The target is the S1 motif domain of exoribonuclease 2 from Yersinia pestis bv. Antiqua.

Target sequence: DTRFTAEIIDITRGGLRVRLLDNGAVAFIPAPFIHAVRDEVVCSQETGTVQIKGETVYSQSDKIEVRIAEVRMETRNVIARPV

Starting minibinder: GREREREREREREELRKFFRKLKSEVKNSKKGRKAFKKEEKRLEKKVKKGKLTIEDLHEAAFEVSKAGNLSEAEYSLLLPLISAAAAAAAAANQ

A model of the two together, with the target as the first chain:
């Protein structure tokens, strides 16, 4: 099982920055990994929310479950997906 | 100095790889090509100012993928290139 609880610490148009609660690691969730239909996803830094079809599904500081999709040790980048 | 110049050249090289792949993925989409040109200009400005970030790269990829209606598989091919360009930008901007 590779599921982690993470806190949303930043919301940008391109996706979410999250922090894993167990170890403090920072990961990024690209907007396309939130919802398959790109036109339906709006990540807004101004409101601190992620909306799908106009309905808020995540807000800044929410805790969400994620799986790790990619770790690149050379660049220290972690990519995650919501579960 | 020479080390900073090399870091800037590496940043440009990695960004070109990202742009080449992104452009290729939307080559058959008029909306995608238009979005690509817009985002390319925006990122080049960020490079000139020494302010290119990983968030900028993710935002550009998302906007172009939306306009070009890229599949998740096509989008995922961009992720290693985003990581490499972001690392090079971070080194160049330190």
């Amino acid at each position: 099982d590779t599921r982690f609880t993470a806190e949303i610490i930043d919301i940008t148009r391109g996706g979410l920055r999250v922090r894993l609660l167990d170890n403090g690691a920072v990961a990024f969730i690209p907007a396309p990994f939130i919802h398959a239909v790109r036109d339906e996803v709006v990540c807004s830094q101004e409101t601190g929310t992620v909306q799908i079809k106009g309905e808020t599904v995540y807000s800044q500081s929410d805790k969400i479950e994620v799986r790790i999709a990619e770790v690149r040790m050379e660049t220290r980048n972690v990519i995650a997906r919501p579960v | 100095g020479r080390e900073r110049e090399r870091e800037r050249e590496r940043e440009r090289e990695e960004l070109r790889k990202f742009f080449r792949k992104l452009k290729s993925e939307v080559k058959n989409s008029k909306k995608g090509r238009k979005a690509f040109k817009k985002e390319e200009k925006r990122l080049e400005k960020k490079v000139k100012k020494g302010k290119l970030t990983i968030e900028d790269l993710h935002e550009a990829a998302f906007e172009v993928s939306k306009a070009g209606n890229l599949s998740e598989a096509e989008y995922s091919l961009l992720l290693p290139l985003i990581s490499a360009a972001a690392a090079a930008a971070a080194a160049a901007n330190q």

All structures and effects on binding here are computed predictions, not measurements.

Under Y75I and S83Y, both in binder helix 4, predicted affinity goes down. In the starting design, Y75 rests against target P30 and P32, and S83 against target N77. The mutant cannot be placed reliably on the target. Aromatic rings stack well on proline, so losing Y75 is a plausible cause, though either mutation could be responsible.

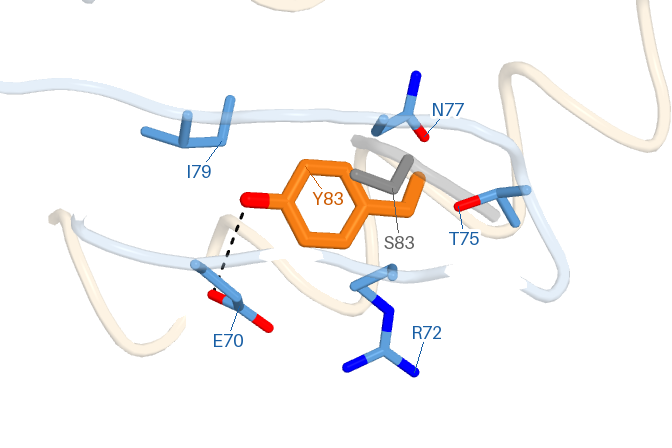
S83Y near target R72, T75, N77 and I79, with the old side chain gray, the new one orange and target residues blue. Dashes in these pictures mark polar contacts in a single prediction; some don't hold up in repeat predictions, and the text doesn't count them.

Next come E72V and P80D in helix 4: modelled binding falls. Binder E72 normally lies against target F33 and forms a salt bridge with target R81, which valine cannot do. P80 only grazes target E70 and R72. No dependable complex emerges to show the new contacts, and the starting design stays.

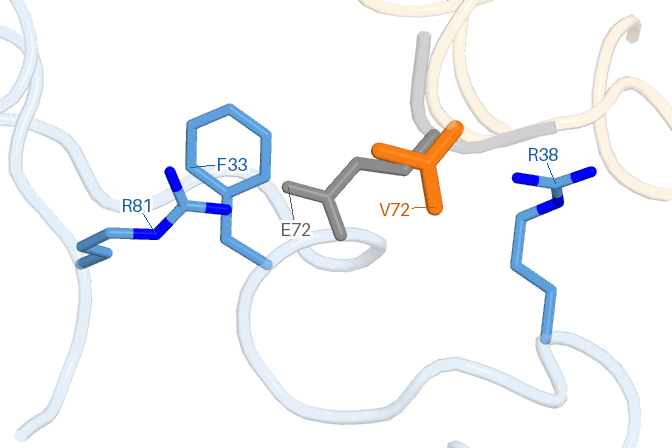
E72V with target F33, R38 and R81.

With E59D in helix 3 and S83F in helix 4, the mutant is predicted to far outperform the starting design. The shorter D59 keeps its packing and salt bridge with target R13 and adds a hydrogen bond to the backbone of target G14. Where serine met only target N77, F83 spreads across target R72, T75, N77 and I79. Covering this patch with a ring and fitting the R13 loop more closely may both help, even as binder L79 and A87 lose contacts. Both mutations carry forward.

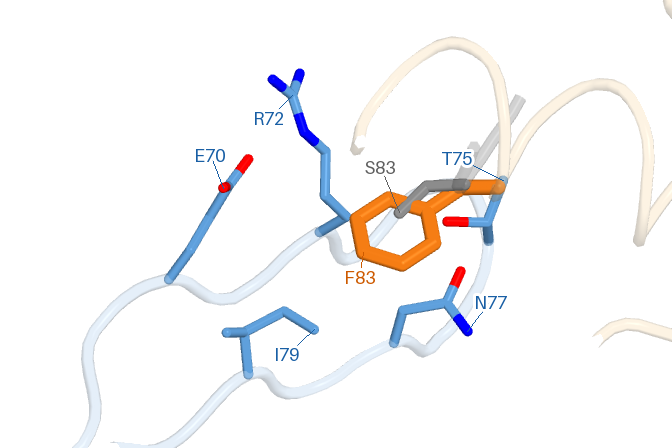
S83F with target R72, T75, N77 and I79.

If K66Q in helix 3 and P80D in helix 4 are made, binding is expected to be far poorer than for the best design so far. Q66 still lies against target R38 and adds hydrogen bonds to it, but binder F62 and L70 lose their hold on that arginine. D80 gains a salt bridge to target R72, which proline already touched, yet sits near the negative target E70. Repulsion and the rearrangement around R38 may outweigh the new bonds.

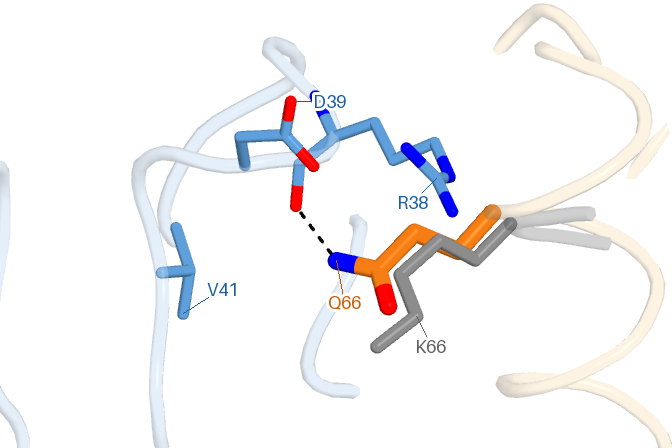
K66Q with target R38, D39 and V41.

E55A and H58D in helix 3, with E72W and Y75M in helix 4, are expected to lower affinity sharply. The binder settles in a different orientation. A55 gives up target T12 and R17, and D58 leaves target F28 to pair with target R13. W72 moves from target F33 and R81 to the region around target P32 and R38, while M75 loses the proline contacts. Removing so many anchors together probably undoes the original fit.

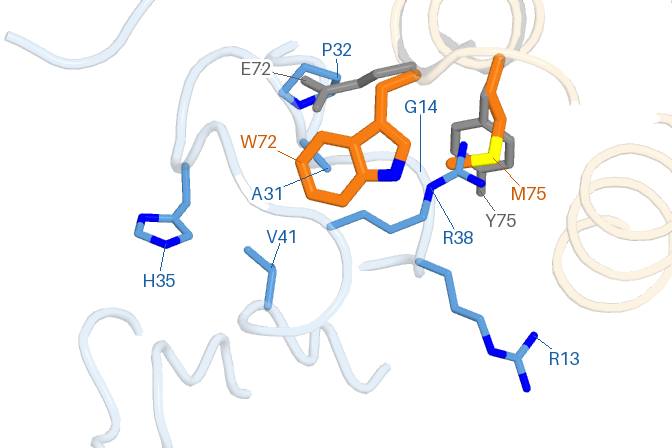
E72W and Y75M near target R13, P32 and R38, with the old binder overlaid on the new pose.

The predicted effect of K66Q and L70V is probably weaker engagement, so neither is kept. In the loop between helices 3 and 4, V70 preserves the hydrogen bond to target R38, which uses the binder's backbone. Q66, however, only skims R38, where lysine packed against it, and binder Y75 slips off target P30. New backbone bonds from binder S65 and S71 to R38 apparently do not compensate.

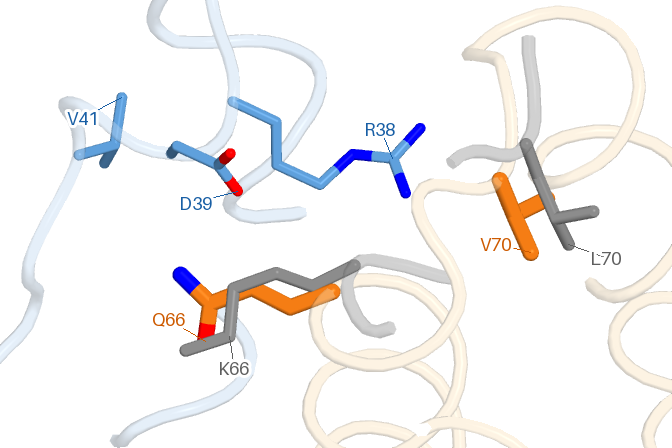
K66Q and L70V with target R38, D39 and V41.

Under E55T in helix 3 and L81H in helix 4, computed affinity rises. E55 has a salt bridge to target R17 but also lies near the acidic target D10. Neutral threonine drops both interactions and stays against target T12, while binder S71 gains a backbone bond to target R38. Binder position 81 makes no lasting contact before or after, so relief of repulsion is the likelier explanation, though it is not isolated. Both mutations are kept.

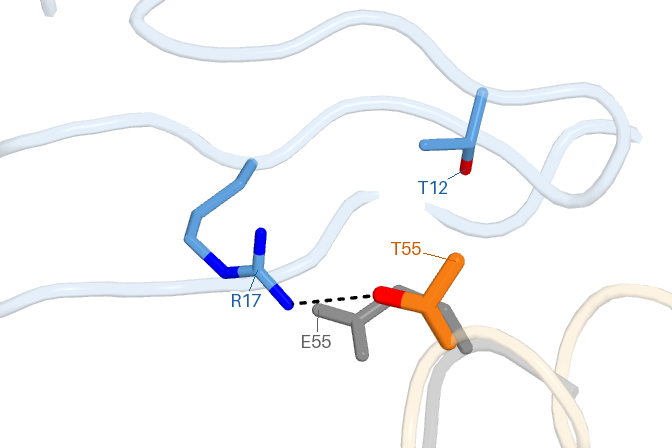
E55T with target T12 and R17.

Now take F62H, L70Y, E72Q and L79M, spanning helix 3 to helix 4: predicted binding drops steeply. Beforehand, F62 covers target G14, A31 and P32, L70 bonds to target R38, E72 pairs with target R81, and L79 touches target I79. The mutant has no trustworthy bound structure. A more polar ring at 62 and the missing charge at 72 are reasonable suspects.

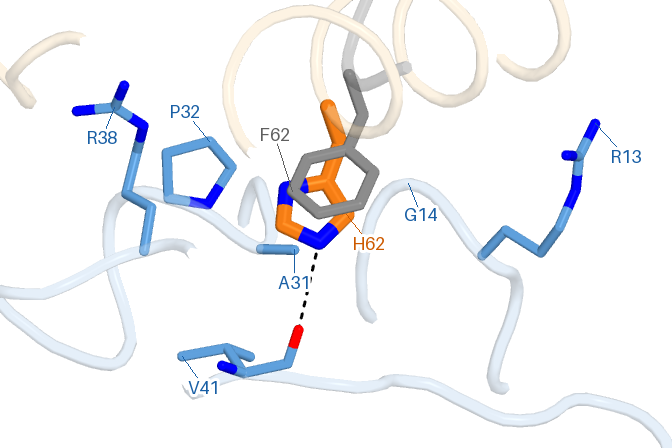
F62H with target G14, A31, P32 and R38.

With T55L and K66Y in helix 3 and Y75E and F83Y in helix 4, the mutant is predicted to fall far behind the best design so far. The original residues meet target T12, R38, the prolines and the I79 patch, respectively, but their replacements cannot be located with confidence. Glutamate seems a poor substitute for a ring against proline. Both mutants containing Y83 also lose Y75, so the extra hydroxyl at 83 cannot be judged alone.

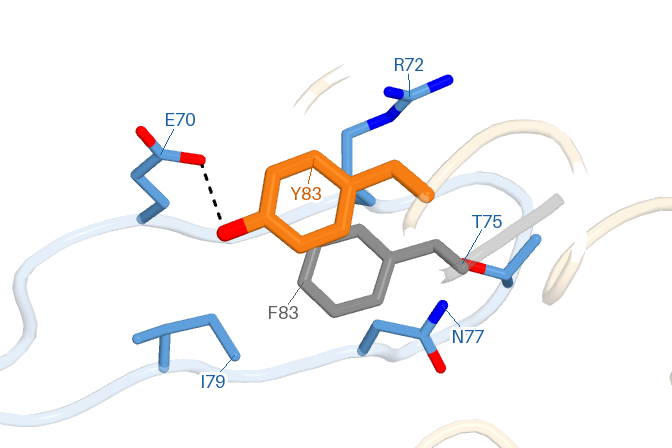
F83Y with target R72, T75, N77 and I79.

K37R, R42W and V47L in helix 2, with I54Q in helix 3, are expected to leave affinity about the same. Binder positions 37 and 47 make no stable contact. W42 removes a positive charge near target R13, and Q54 hydrogen bonds to target N77, which isoleucine only brushed, while binder K66 comes away from target R38. These changes may be small or may cancel, and none is adopted.

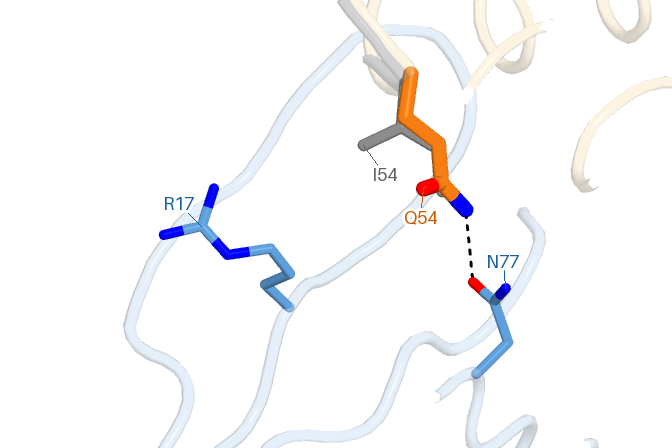
I54Q with target R17 and N77.

The effect of G1S at the binder's N terminus and H58N in helix 3 is reduced engagement in the prediction. Position 1 stays off the interface, which points to 58. Asparagine still touches target F28, but its small amide probably matches that aromatic face less well than the histidine ring does. A new bond from binder S65 to target R38 does not rescue the mutant.

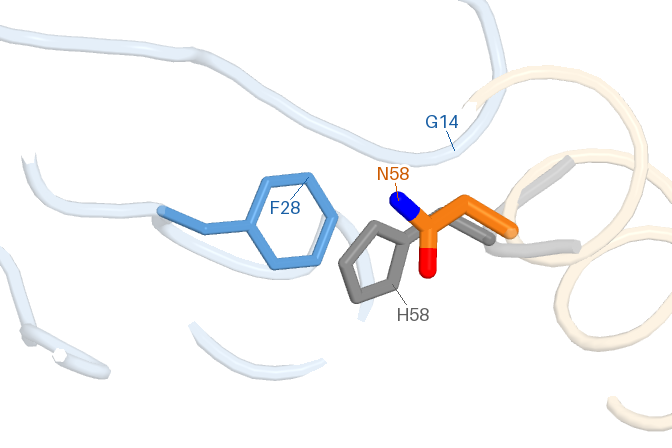
H58N with target G14 and F28.

Under L22A, V47M, I54E and A90R, in helices 1 to 4 respectively, predicted affinity goes up. Of these, only E54 makes a steady contact, a hydrogen bond to target N77. Elsewhere, binder E63 packs against target R13 and binder S65 bonds to target R38. Q54 reached N77 too without an overall gain, so the negative charge near target R17 may be what matters, although no mutation can be credited alone. All four carry forward.

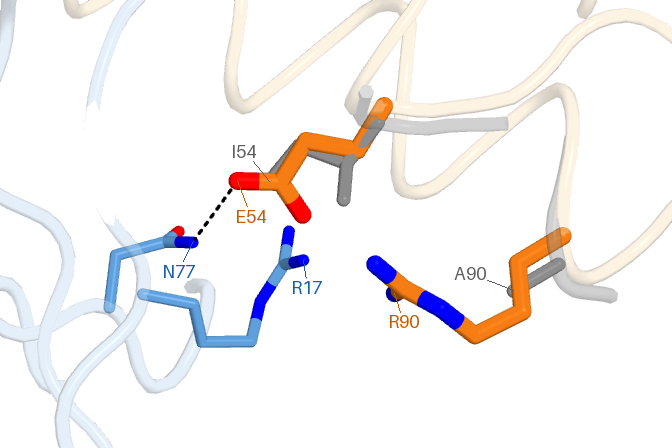
I54E and A90R, with target R17 and N77.

Consider E54S and K66N in helix 3: modelled binding weakens. S54 trades the bond to target N77 for one to target R17 and loses its charge. N66 keeps target R38 but no longer reaches the acidic target D39. Despite added contacts elsewhere, a long, charged side chain appears preferable at one or both positions.

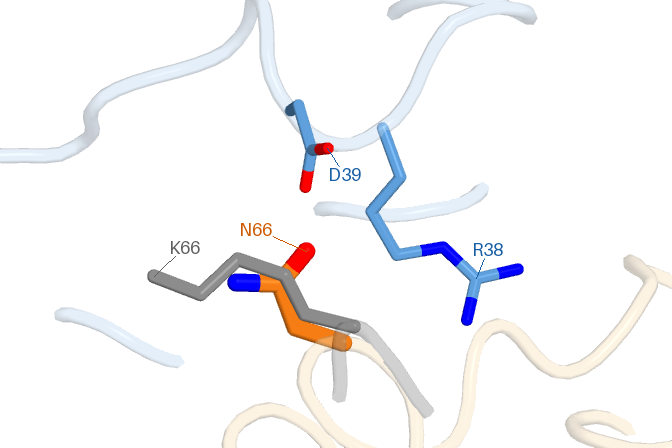
K66N with target R38 and D39.

With K23E in helix 1 and R90A in helix 4, the mutant is predicted to roughly match the best design so far, which stays in place. Neither position holds the target before or after, suggesting that R90 contributed little to the earlier gain. The bond from binder E54 to target N77 also disappears without evident cost.

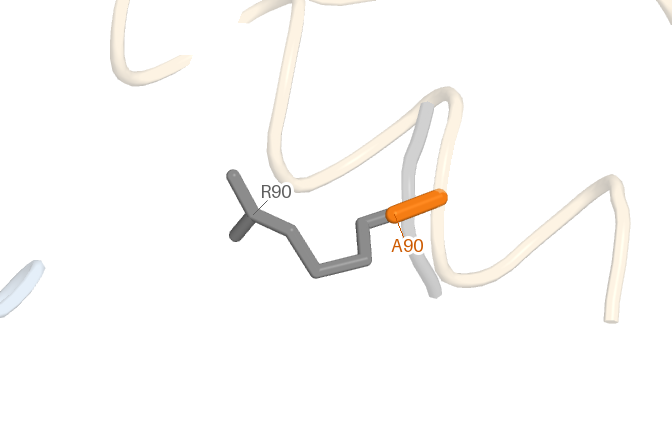
R90A, with no target residue near enough to draw.

If D59T and S65Y are made in helix 3, binding is expected to be slightly poorer. Y65 keeps a hydrogen bond to target R38 and adds packing against it and target P32. T59 still touches target R13 but loses its charge and the bond to the target G14 backbone, and binder K66 now sits near the similarly charged R13. Losses at this loop may just exceed what the ring adds.

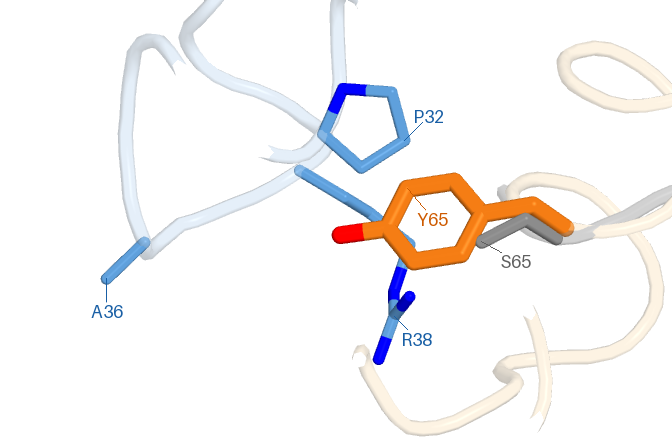
S65Y with target P32, A36 and R38.

The best design overall carries L22A, V47M, I54E, E55T, E59D, L81H, S83F and A90R, and is predicted to bind far better than the start.

Final sequence: GREREREREREREELRKFFRKAKSEVKNSKKGRKAFKKEEKRLEKKMKKGKLTETDLHDAAFEVSKAGNLSEAEYSLLLPHIFAAAAAARAANQ

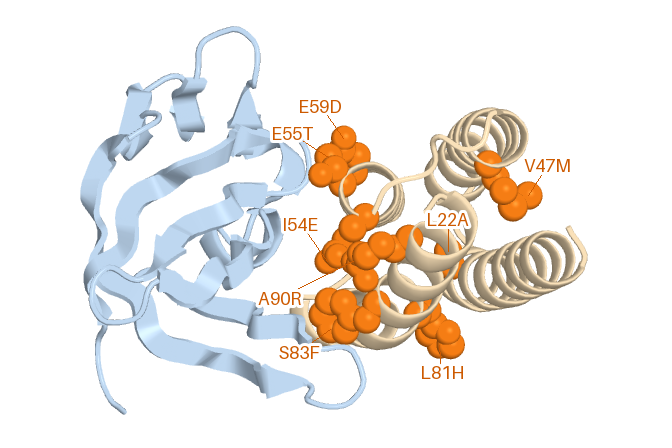
The final complex, with the target pale blue, the binder pale orange and side chains changed from the start as orange spheres.

For this target, the predictions favor an interface built on binder helices 3 and 4, with rings covering exposed patches: H58 on target F28, F62 on target A31 and P32, Y75 on target P30, P32 and F33, and F83 across target R72, T75, N77 and I79. They favor acids near the target's arginines, with binder D59 and E63 at R13, binder E72 at R81, and possibly binder E54 near R17. A small neutral residue suits binder position 55, near target D10 and T12. Target R38 is held by binder S65, the long K66 side chain and the L70 backbone.

The predictions argue against placing acids beside target D10 or E70, removing the rings, shortening binder K66, or replacing several anchors together. An added hydrogen bond or salt bridge is not enough to expect stronger binding when the surrounding fit suffers.